The surface covered by this antibody Fv was a patch of short helices and loops, with exposed hydrophobic side chains lying between charged ones. It belonged to a phosphopantetheine-binding protein from Actinomycetes, possibly just one domain of it. Every structure and effect on binding here is a model's plausible guess, and none was measured.

The target sequence was: MDGLPLTSSGKLDRNALPAPEQSTTATGRGPRDHTEEVLCRLFAELLGVDEVGIDVDFFEHGGHSLLATRLIGRIRKELKVDVKVTMVFRSPTVAQLAAQIEKLSTSSRPQLRPMNV

The starting binder was: VH: DVQLQESGPSLVKPSQTLSLTCSVTGDSISRGQWSWIRKFPGNRLEYMGYVIVGDNTFYNPSLKSRISITRDTSKNQYYLDLNSVTTEDTATYYCANRFNEYWGQGTLVTVSA VL: DIVLTQSPATLSVTPGNSVSLSCRASQSIDQLLHWYQQKSHESPRLLIKFGDELASGIPSRFSGSGSGTDFTLSINSVETEDFGMYFCQQLFSEPSTFGGGTKLEIK

The two are predicted to dock like this:
Amino acid sequence: MDGLPLTSSGKLDRNALPAPEQSTTATGRGPRDHTEEVLCRLFAELLGVDEVGIDVDFFEHGGHSLLATRLIGRIRKELKVDVKVTMVFRSPTVAQLAAQIEKLSTSSRPQLRPMNV
Amino acid sequence: DVQLQESGPSLVKPSQTLSLTCSVTGDSISRGQWSWIRKFPGNRLEYMGYVIVGDNTFYNPSLKSRISITRDTSKNQYYLDLNSVTTEDTATYYCANRFNEYWGQGTLVTVSA
Amino acid sequence: DIVLTQSPATLSVTPGNSVSLSCRASQSIDQLLHWYQQKSHESPRLLIKFGDELASGIPSRFSGSGSGTDFTLSINSVETEDFGMYFCQQLFSEPSTFGGGTKLEIK
């Protein structure tokens, strides 16, 4: 814990850290589940920043259609969900996109089982 | 209700810089994506580029050496500078927001000696 | 750059009839296509978002369909205020590009 700012409970105080030189994104709310954790990491990797909060907008922070295409490929590989690129455009924050991914999982289950003909 | 309004000269001489302003109301340009698009005589539309958070930009490669898009968040305005214009740059210039849901009224700029 | 080919170039129609306008992309663009109307001396007006979503305030006689490379704008029962130019725009690849337009005119 030497050299890192900490809260009174001993947790890392991310608001007290100096902003990384290359980062332009605000911290904001952190990820609340596994899907959001994966998406925050993928956003950070593709946007070239150290970290992103769940309310960071992909297209406001250097995202574009080619990066969105790479993002959906990574989502398919790591989260095993078939995401259309239009979903990134309609739901451009981690929080919004994670919510849409949950809807896809719920919607696809009944269709797969009862449609076996 | 987002509104965009273009302003600037209607006539520019060849080799000069075309400079336009987009004034935005109903939304803050400190967030979002803010674009310039032009329409040539003959109804051909060309996407010129945009500016986003951190003053990062995208420019159409066809214009990259001549175009600059900047913003002033305190005035809620963003700008187009197009250098070294020719008569082929005569067009109606539009500003537009993210994914071009809202457009300004457009301003015709004629490049003529 | 992705080329969008609109057809027909001009479409003459009697008010009350229905029409379909075509936009074809040179490669798959998923559903990342917008449709616009532009009347003389006006700015473009967004009609359809992302291939099939009706934009706010647009009459339900307008609809969009398609995915991949082939897209259609349909106007059921054309009204006199519908005459003008119609453009498609792809948002899949930068730079974004537009089709050449379809002129809808009174027959």

HC and LC mark the binder's heavy and light chains, each numbered sequentially, and residues without either label are the target's. At the outset, the HC loops faced D57, F59 and E60, while the LC loops lay over V85, T86, F89 and R90 and reached H64 and S65.

The first candidate combined HC R31L and HC F99R. The arginine in CDR-H1 had formed a salt bridge with E60, and the phenylalanine in CDR-H3 had rested against F59 and F89. The pair was predicted to bind better and became the current lead. In a shifted pose, HC L31 lay against H61, while HC R99 only grazed the two aromatic rings. HC G32 gained a backbone-to-backbone hydrogen bond with E60, and LC D30 gained bonds to the backbone of V85 and T86. These may have outweighed the lost contacts, though neither substitution could be credited alone.

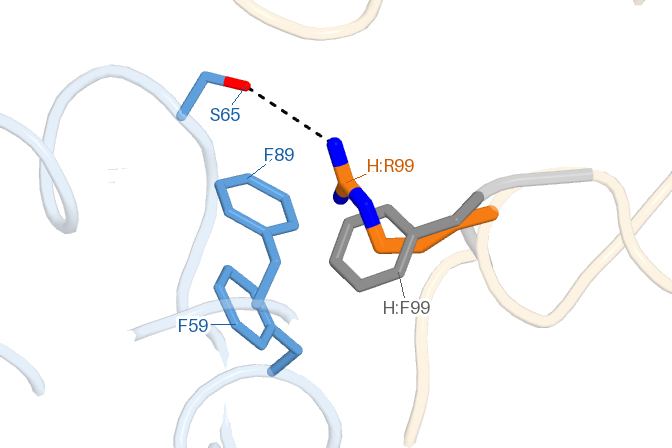
HC F99R near F59, S65 and F89, with the old binder laid onto the new pose, the old side chain gray, the new one orange and target residues blue. In every panel, a dashed line is a polar contact in that particular model; some don't hold up in repeat predictions, and the text doesn't count them.

Next came HC D55M and HC R99I. The CDR-H2 aspartate had no steady target contact, and the arginine only skimmed F59 and F89. This candidate ranked far worse. The model could not place it with confidence, so no contacts were available to explain the drop.

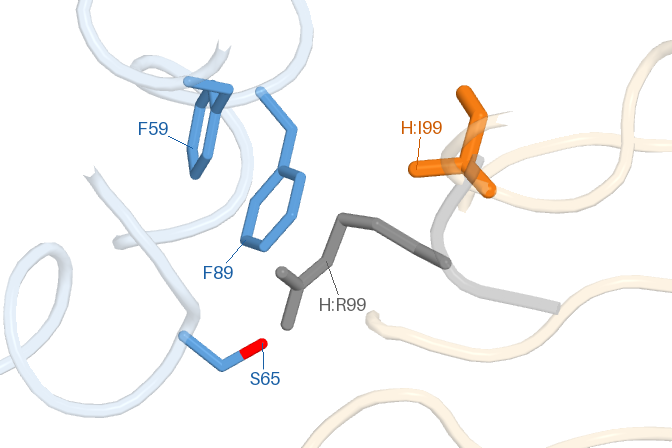
HC R99I with F59, S65 and F89.

HC I52M changed a CDR-H2 residue resting on G62, and LC A55M changed one with no lasting hold on the target. The prediction was essentially unchanged, and the current lead stayed. HC M52 reached H64 as well as G62, while LC M55 still made no steady contact. Either flexible or branched hydrophobic chains seemed acceptable beside this target loop.

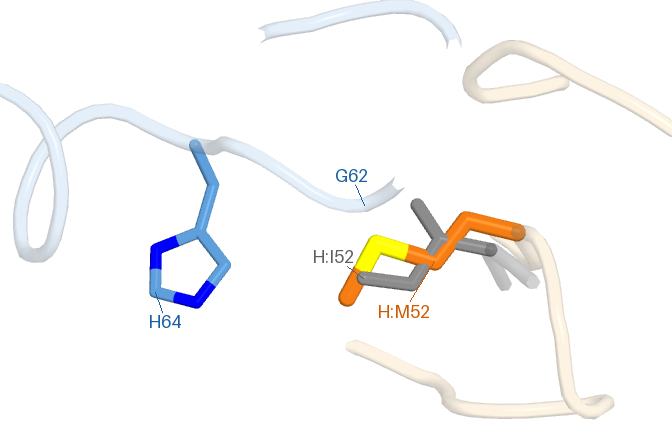
HC I52M with G62 and H64.

Two tyrosines followed, HC L31Y and LC D30Y. The leucine had leaned on H61. The aspartate, in CDR-L1, had touched K84 and V85 and hydrogen-bonded to T86 and to the backbone of V85 and T86. The candidate came out behind in the prediction. The pose moved, HC Y31 only brushed E60, and LC Y30 kept just a contact with V85. A bulky ring probably could not replace a compact carboxylate accepting several hydrogen bonds.

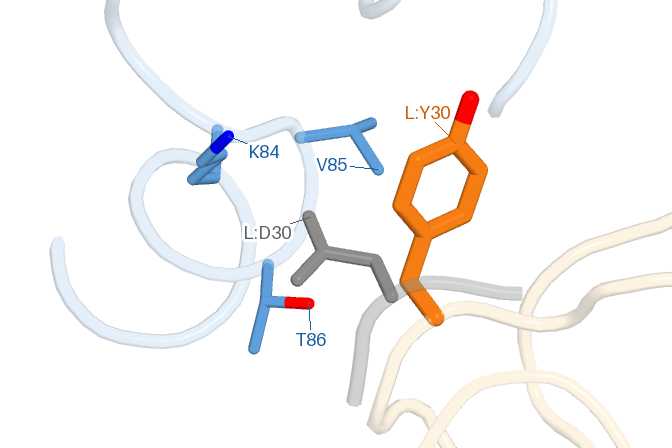
LC D30Y with K84, V85 and T86.

HC L31M, HC G32S and HC G54S were tried together. They replaced the leucine on H61, the glycine bonded to the E60 backbone, and a glycine that grazed Q22. The set was inferior by the score. HC M31 and HC S32 made only glancing contacts, and HC S54 made no steady one. HC R99 gained a bond to the F89 backbone, but LC D30 lost its bond to the T86 backbone. Looser contact between CDR-H1 and the target was a likely cause.

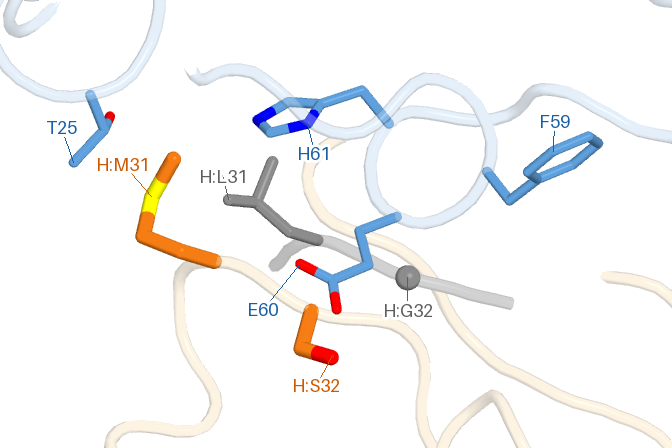
HC L31M and HC G32S with T25, F59, E60 and H61.

Another candidate paired HC L31R, at the H61 contact, with HC N100R, at a CDR-H3 position that had not engaged the target. This was predicted to impair binding. Yet HC R31 lay against both E60 and H61, and HC R100 formed a salt bridge with E60. The contacts did not explain the result.

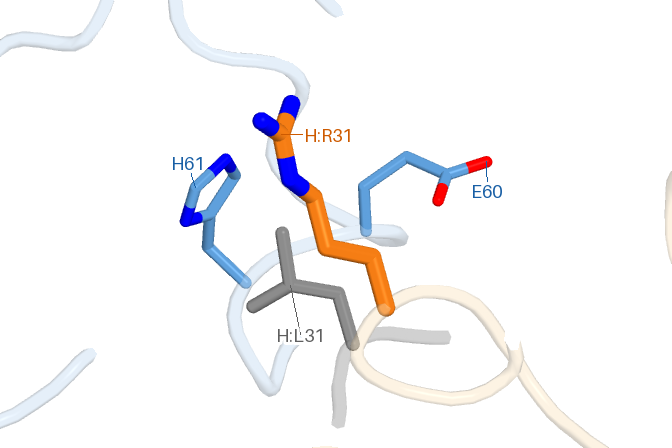
HC L31R with E60 and H61.

HC L31I then altered the branching of the side chain on H61. With it came LC Q31F, replacing a CDR-L1 glutamine that sat against T86 and made a hydrogen bond with it involving the backbone. The candidate was predicted to bind far worse, and no reliable pose emerged. A large ring may have been hard to accommodate beside T86, although the isoleucine could also have contributed.

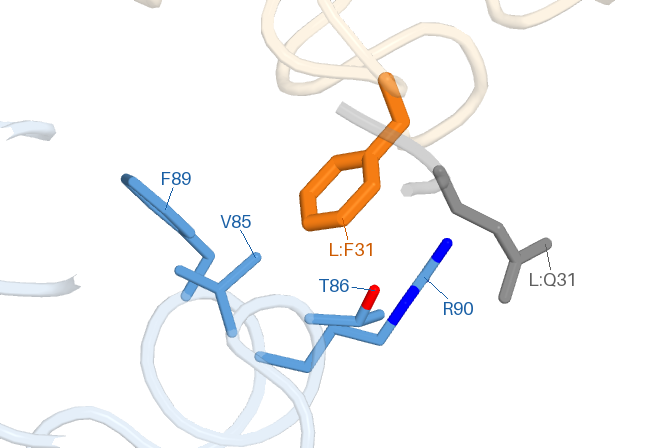
LC Q31F with V85, T86, F89 and R90.

LC D30G and LC Q31F changed both neighboring residues that held T86, including the aspartate that also touched K84 and V85. This pair came out far behind in the prediction, again without a trustworthy pose. Neither glycine nor phenylalanine has a side chain that forms ordinary hydrogen bonds, so the polar hold on this helix had presumably weakened.

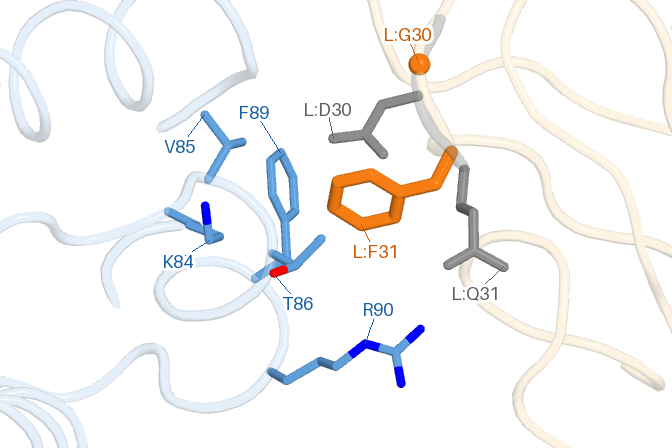
LC D30G and LC Q31F with K84, V85, T86, F89 and R90.

HC Y50I replaced a CDR-H2 tyrosine that just reached H64, while LC D30R reversed the charge of the aspartate bonded to V85 and T86. The result was far inferior by the score, and its placement was uncertain. Arginine donates hydrogen bonds where aspartate accepts them, and its charge would have sat near K84. Either could have hurt, as could the loss of the tyrosine.

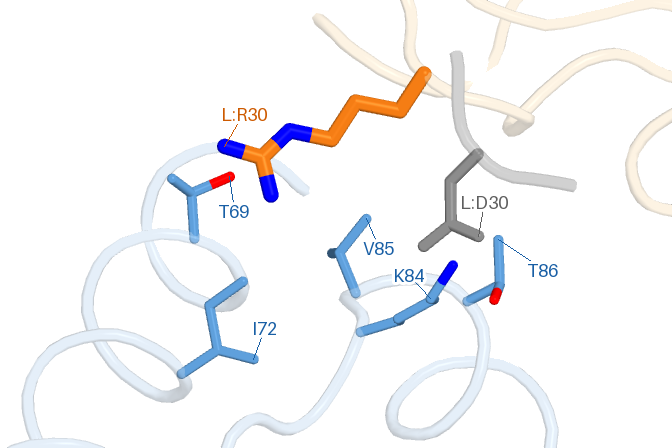
LC D30R with T69, I72, K84, V85 and T86.

Then came HC G54N, LC D30N and LC F50W. These changed the glycine near Q22, the same aspartate, and a CDR-L2 phenylalanine that covered T86, F89 and R90. The candidate ranked far worse. In a shifted pose, LC N30 touched V85 without the aspartate's hydrogen bonds, and LC Q31 lost its bond to T86. LC W50 kept F89 and R90 but not T86, and HC N54 made no steady contact. Asparagine nearly matches aspartate in shape, which hinted that the charge mattered, though the larger tryptophan might also have moved the binder.

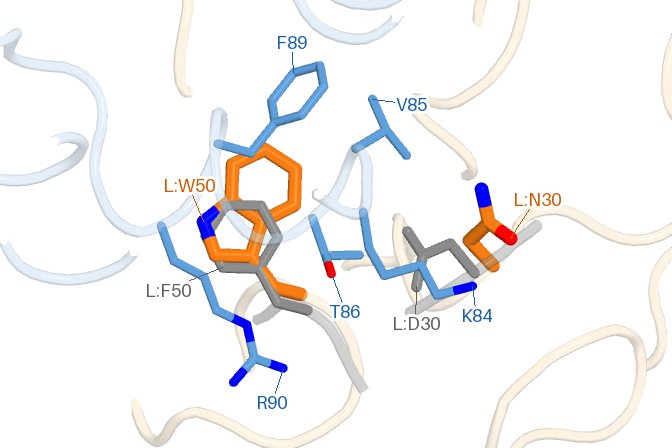
LC D30N and LC F50W with K84, V85, T86, F89 and R90.

HC L31R returned alongside HC E101G and LC F92L. The leucine had touched H61, the CDR-H3 glutamate had no steady partner, and the CDR-L3 phenylalanine had rested on V85. This candidate ranked about level with the current lead, which was kept. HC R31 contacted E60 and H61, LC L92 still reached V85, and HC G101 stayed clear of the target. HC R99 gained a salt bridge with E60. Arginine at HC 31 was thus tolerable in at least one setting.

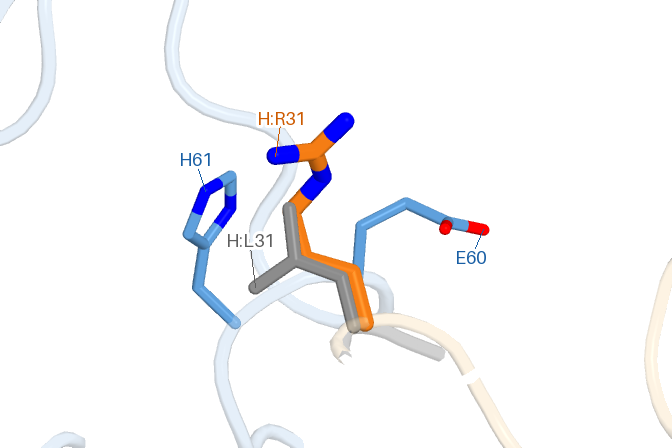
HC L31R with E60 and H61.

LC F50L, LC D52N and LC F92L formed the next set. The first phenylalanine had covered T86, F89 and R90, the CDR-L2 aspartate had a salt bridge with R90, and the second phenylalanine had touched V85. The set was predicted to improve binding, and all three were carried forward in the current lead. LC L50 kept F89 and R90, including a backbone hydrogen bond to R90. LC N52 hydrogen-bonded to R90, and LC E53 now lay against it too. LC L92 took over a backbone bond to S65 from LC L91, and HC R99 gained a salt bridge with E60. The smaller leucines may have let the loops settle more closely, but no single substitution was isolated.

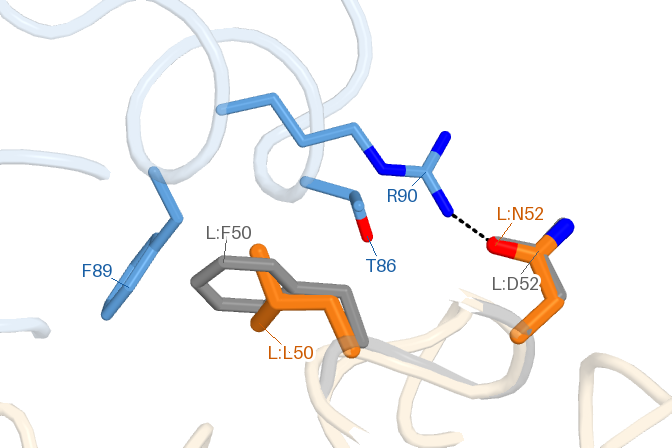
LC F50L and LC D52N with T86, F89 and R90.

LC D30Q and LC L92D then replaced the aspartate bonded to V85 and T86 and the leucine whose backbone bonded to S65. They were predicted to impair binding severely. LC D92 preserved the S65 bond, but the pose moved, LC Q30 kept only its V85 contact, and LC Q31 left T86. Once more, replacing LC D30 coincided with losing its hydrogen bonds, a likely reason for the decline.

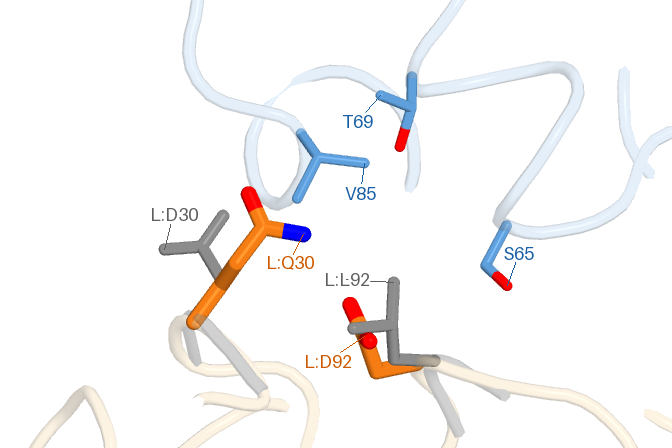
LC D30Q and LC L92D with S65, T69 and V85, the old binder laid onto the new pose.

HC R99F and LC L50F restored two starting residues. The arginine now had salt bridges with D57 and E60, and the leucine lay against F89 and R90. This candidate was predicted to bind worse. HC F99 returned to F59 and F89 in place of the salt bridges. LC F50 matched the leucine's contacts, although LC E53 no longer rested against R90. Pairing with the acidic residues appeared more useful than aromatic packing, with the caveat that two positions had changed.

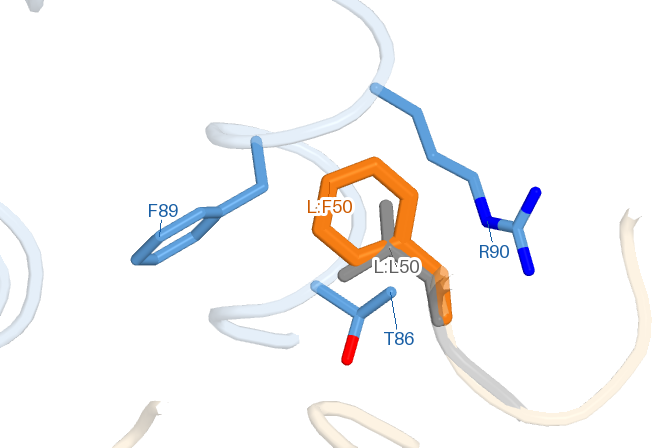
LC L50F with T86, F89 and R90, the old binder laid onto the new pose.

HC G32L replaced the glycine bonded to the E60 backbone, and LC E94T replaced a CDR-L3 glutamate that brushed H64 and S65. The pair came out far behind in the prediction. HC L32 touched E60 without the backbone bond, and LC T94 only grazed S65. As the pose shifted, HC L31 left E60 and H61, and LC D30 lost its bond to the V85 backbone. As with serine earlier, a side chain at HC 32 probably obstructed the close approach of the two backbones.

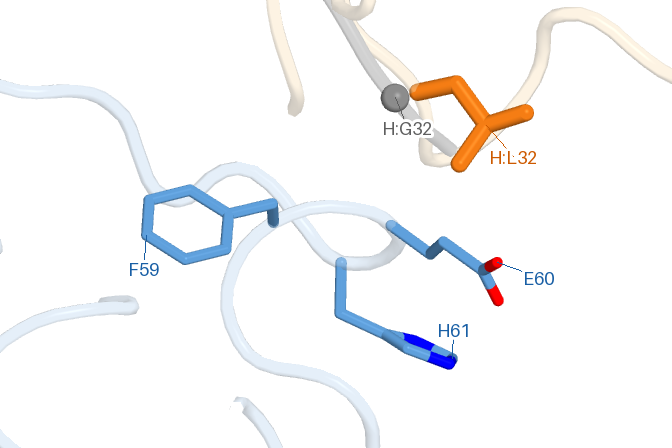
HC G32L with F59, E60 and H61, the old binder laid onto the new pose.

The best design overall carried HC R31L, HC F99R, LC F50L, LC D52N and LC F92L. It ranked far better than the start, and its interface was predicted with confidence.

Its sequence was: VH: DVQLQESGPSLVKPSQTLSLTCSVTGDSISLGQWSWIRKFPGNRLEYMGYVIVGDNTFYNPSLKSRISITRDTSKNQYYLDLNSVTTEDTATYYCANRRNEYWGQGTLVTVSA VL: DIVLTQSPATLSVTPGNSVSLSCRASQSIDQLLHWYQQKSHESPRLLIKLGNELASGIPSRFSGSGSGTDFTLSINSVETEDFGMYFCQQLLSEPSTFGGGTKLEIK

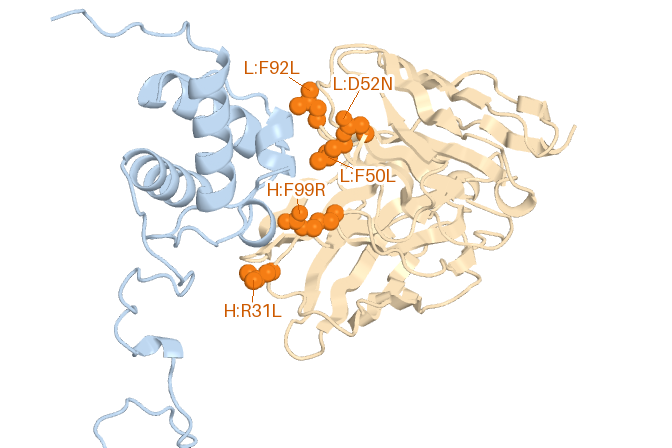
The whole final complex, with the target pale blue, the binder pale orange and side chains that differ from the start as orange spheres.

What, then, did the predictions favor against this target, given that substitutions were always tested in groups? Most consistently, they favored a short, negatively charged hydrogen-bond acceptor, LC D30, at V85 and T86, with the polar LC Q31 beside it and LC L32 covering V85, T86 and F89. Around D57, E60 and H61, they favored arginine at HC 99 for salt bridges, glycine at HC 32 for backbone contact, and leucine at HC 31, where arginine could also be tolerated. HC 52 accepted isoleucine or methionine against G62.

At F89 and R90, the preferred combination was a medium-sized hydrophobic residue, LC L50, with LC N52 and LC E53 as polar partners for the arginine. LC L92 bonded to S65 through its backbone. The predictions argued against replacing LC D30, adding a side chain at HC 32, or placing large rings at LC 31 and LC 50. Extra contacts brought no assured gain, and every candidate that gave up the hydrogen bonds of LC D30 or the glycine at HC 32 ranked worse.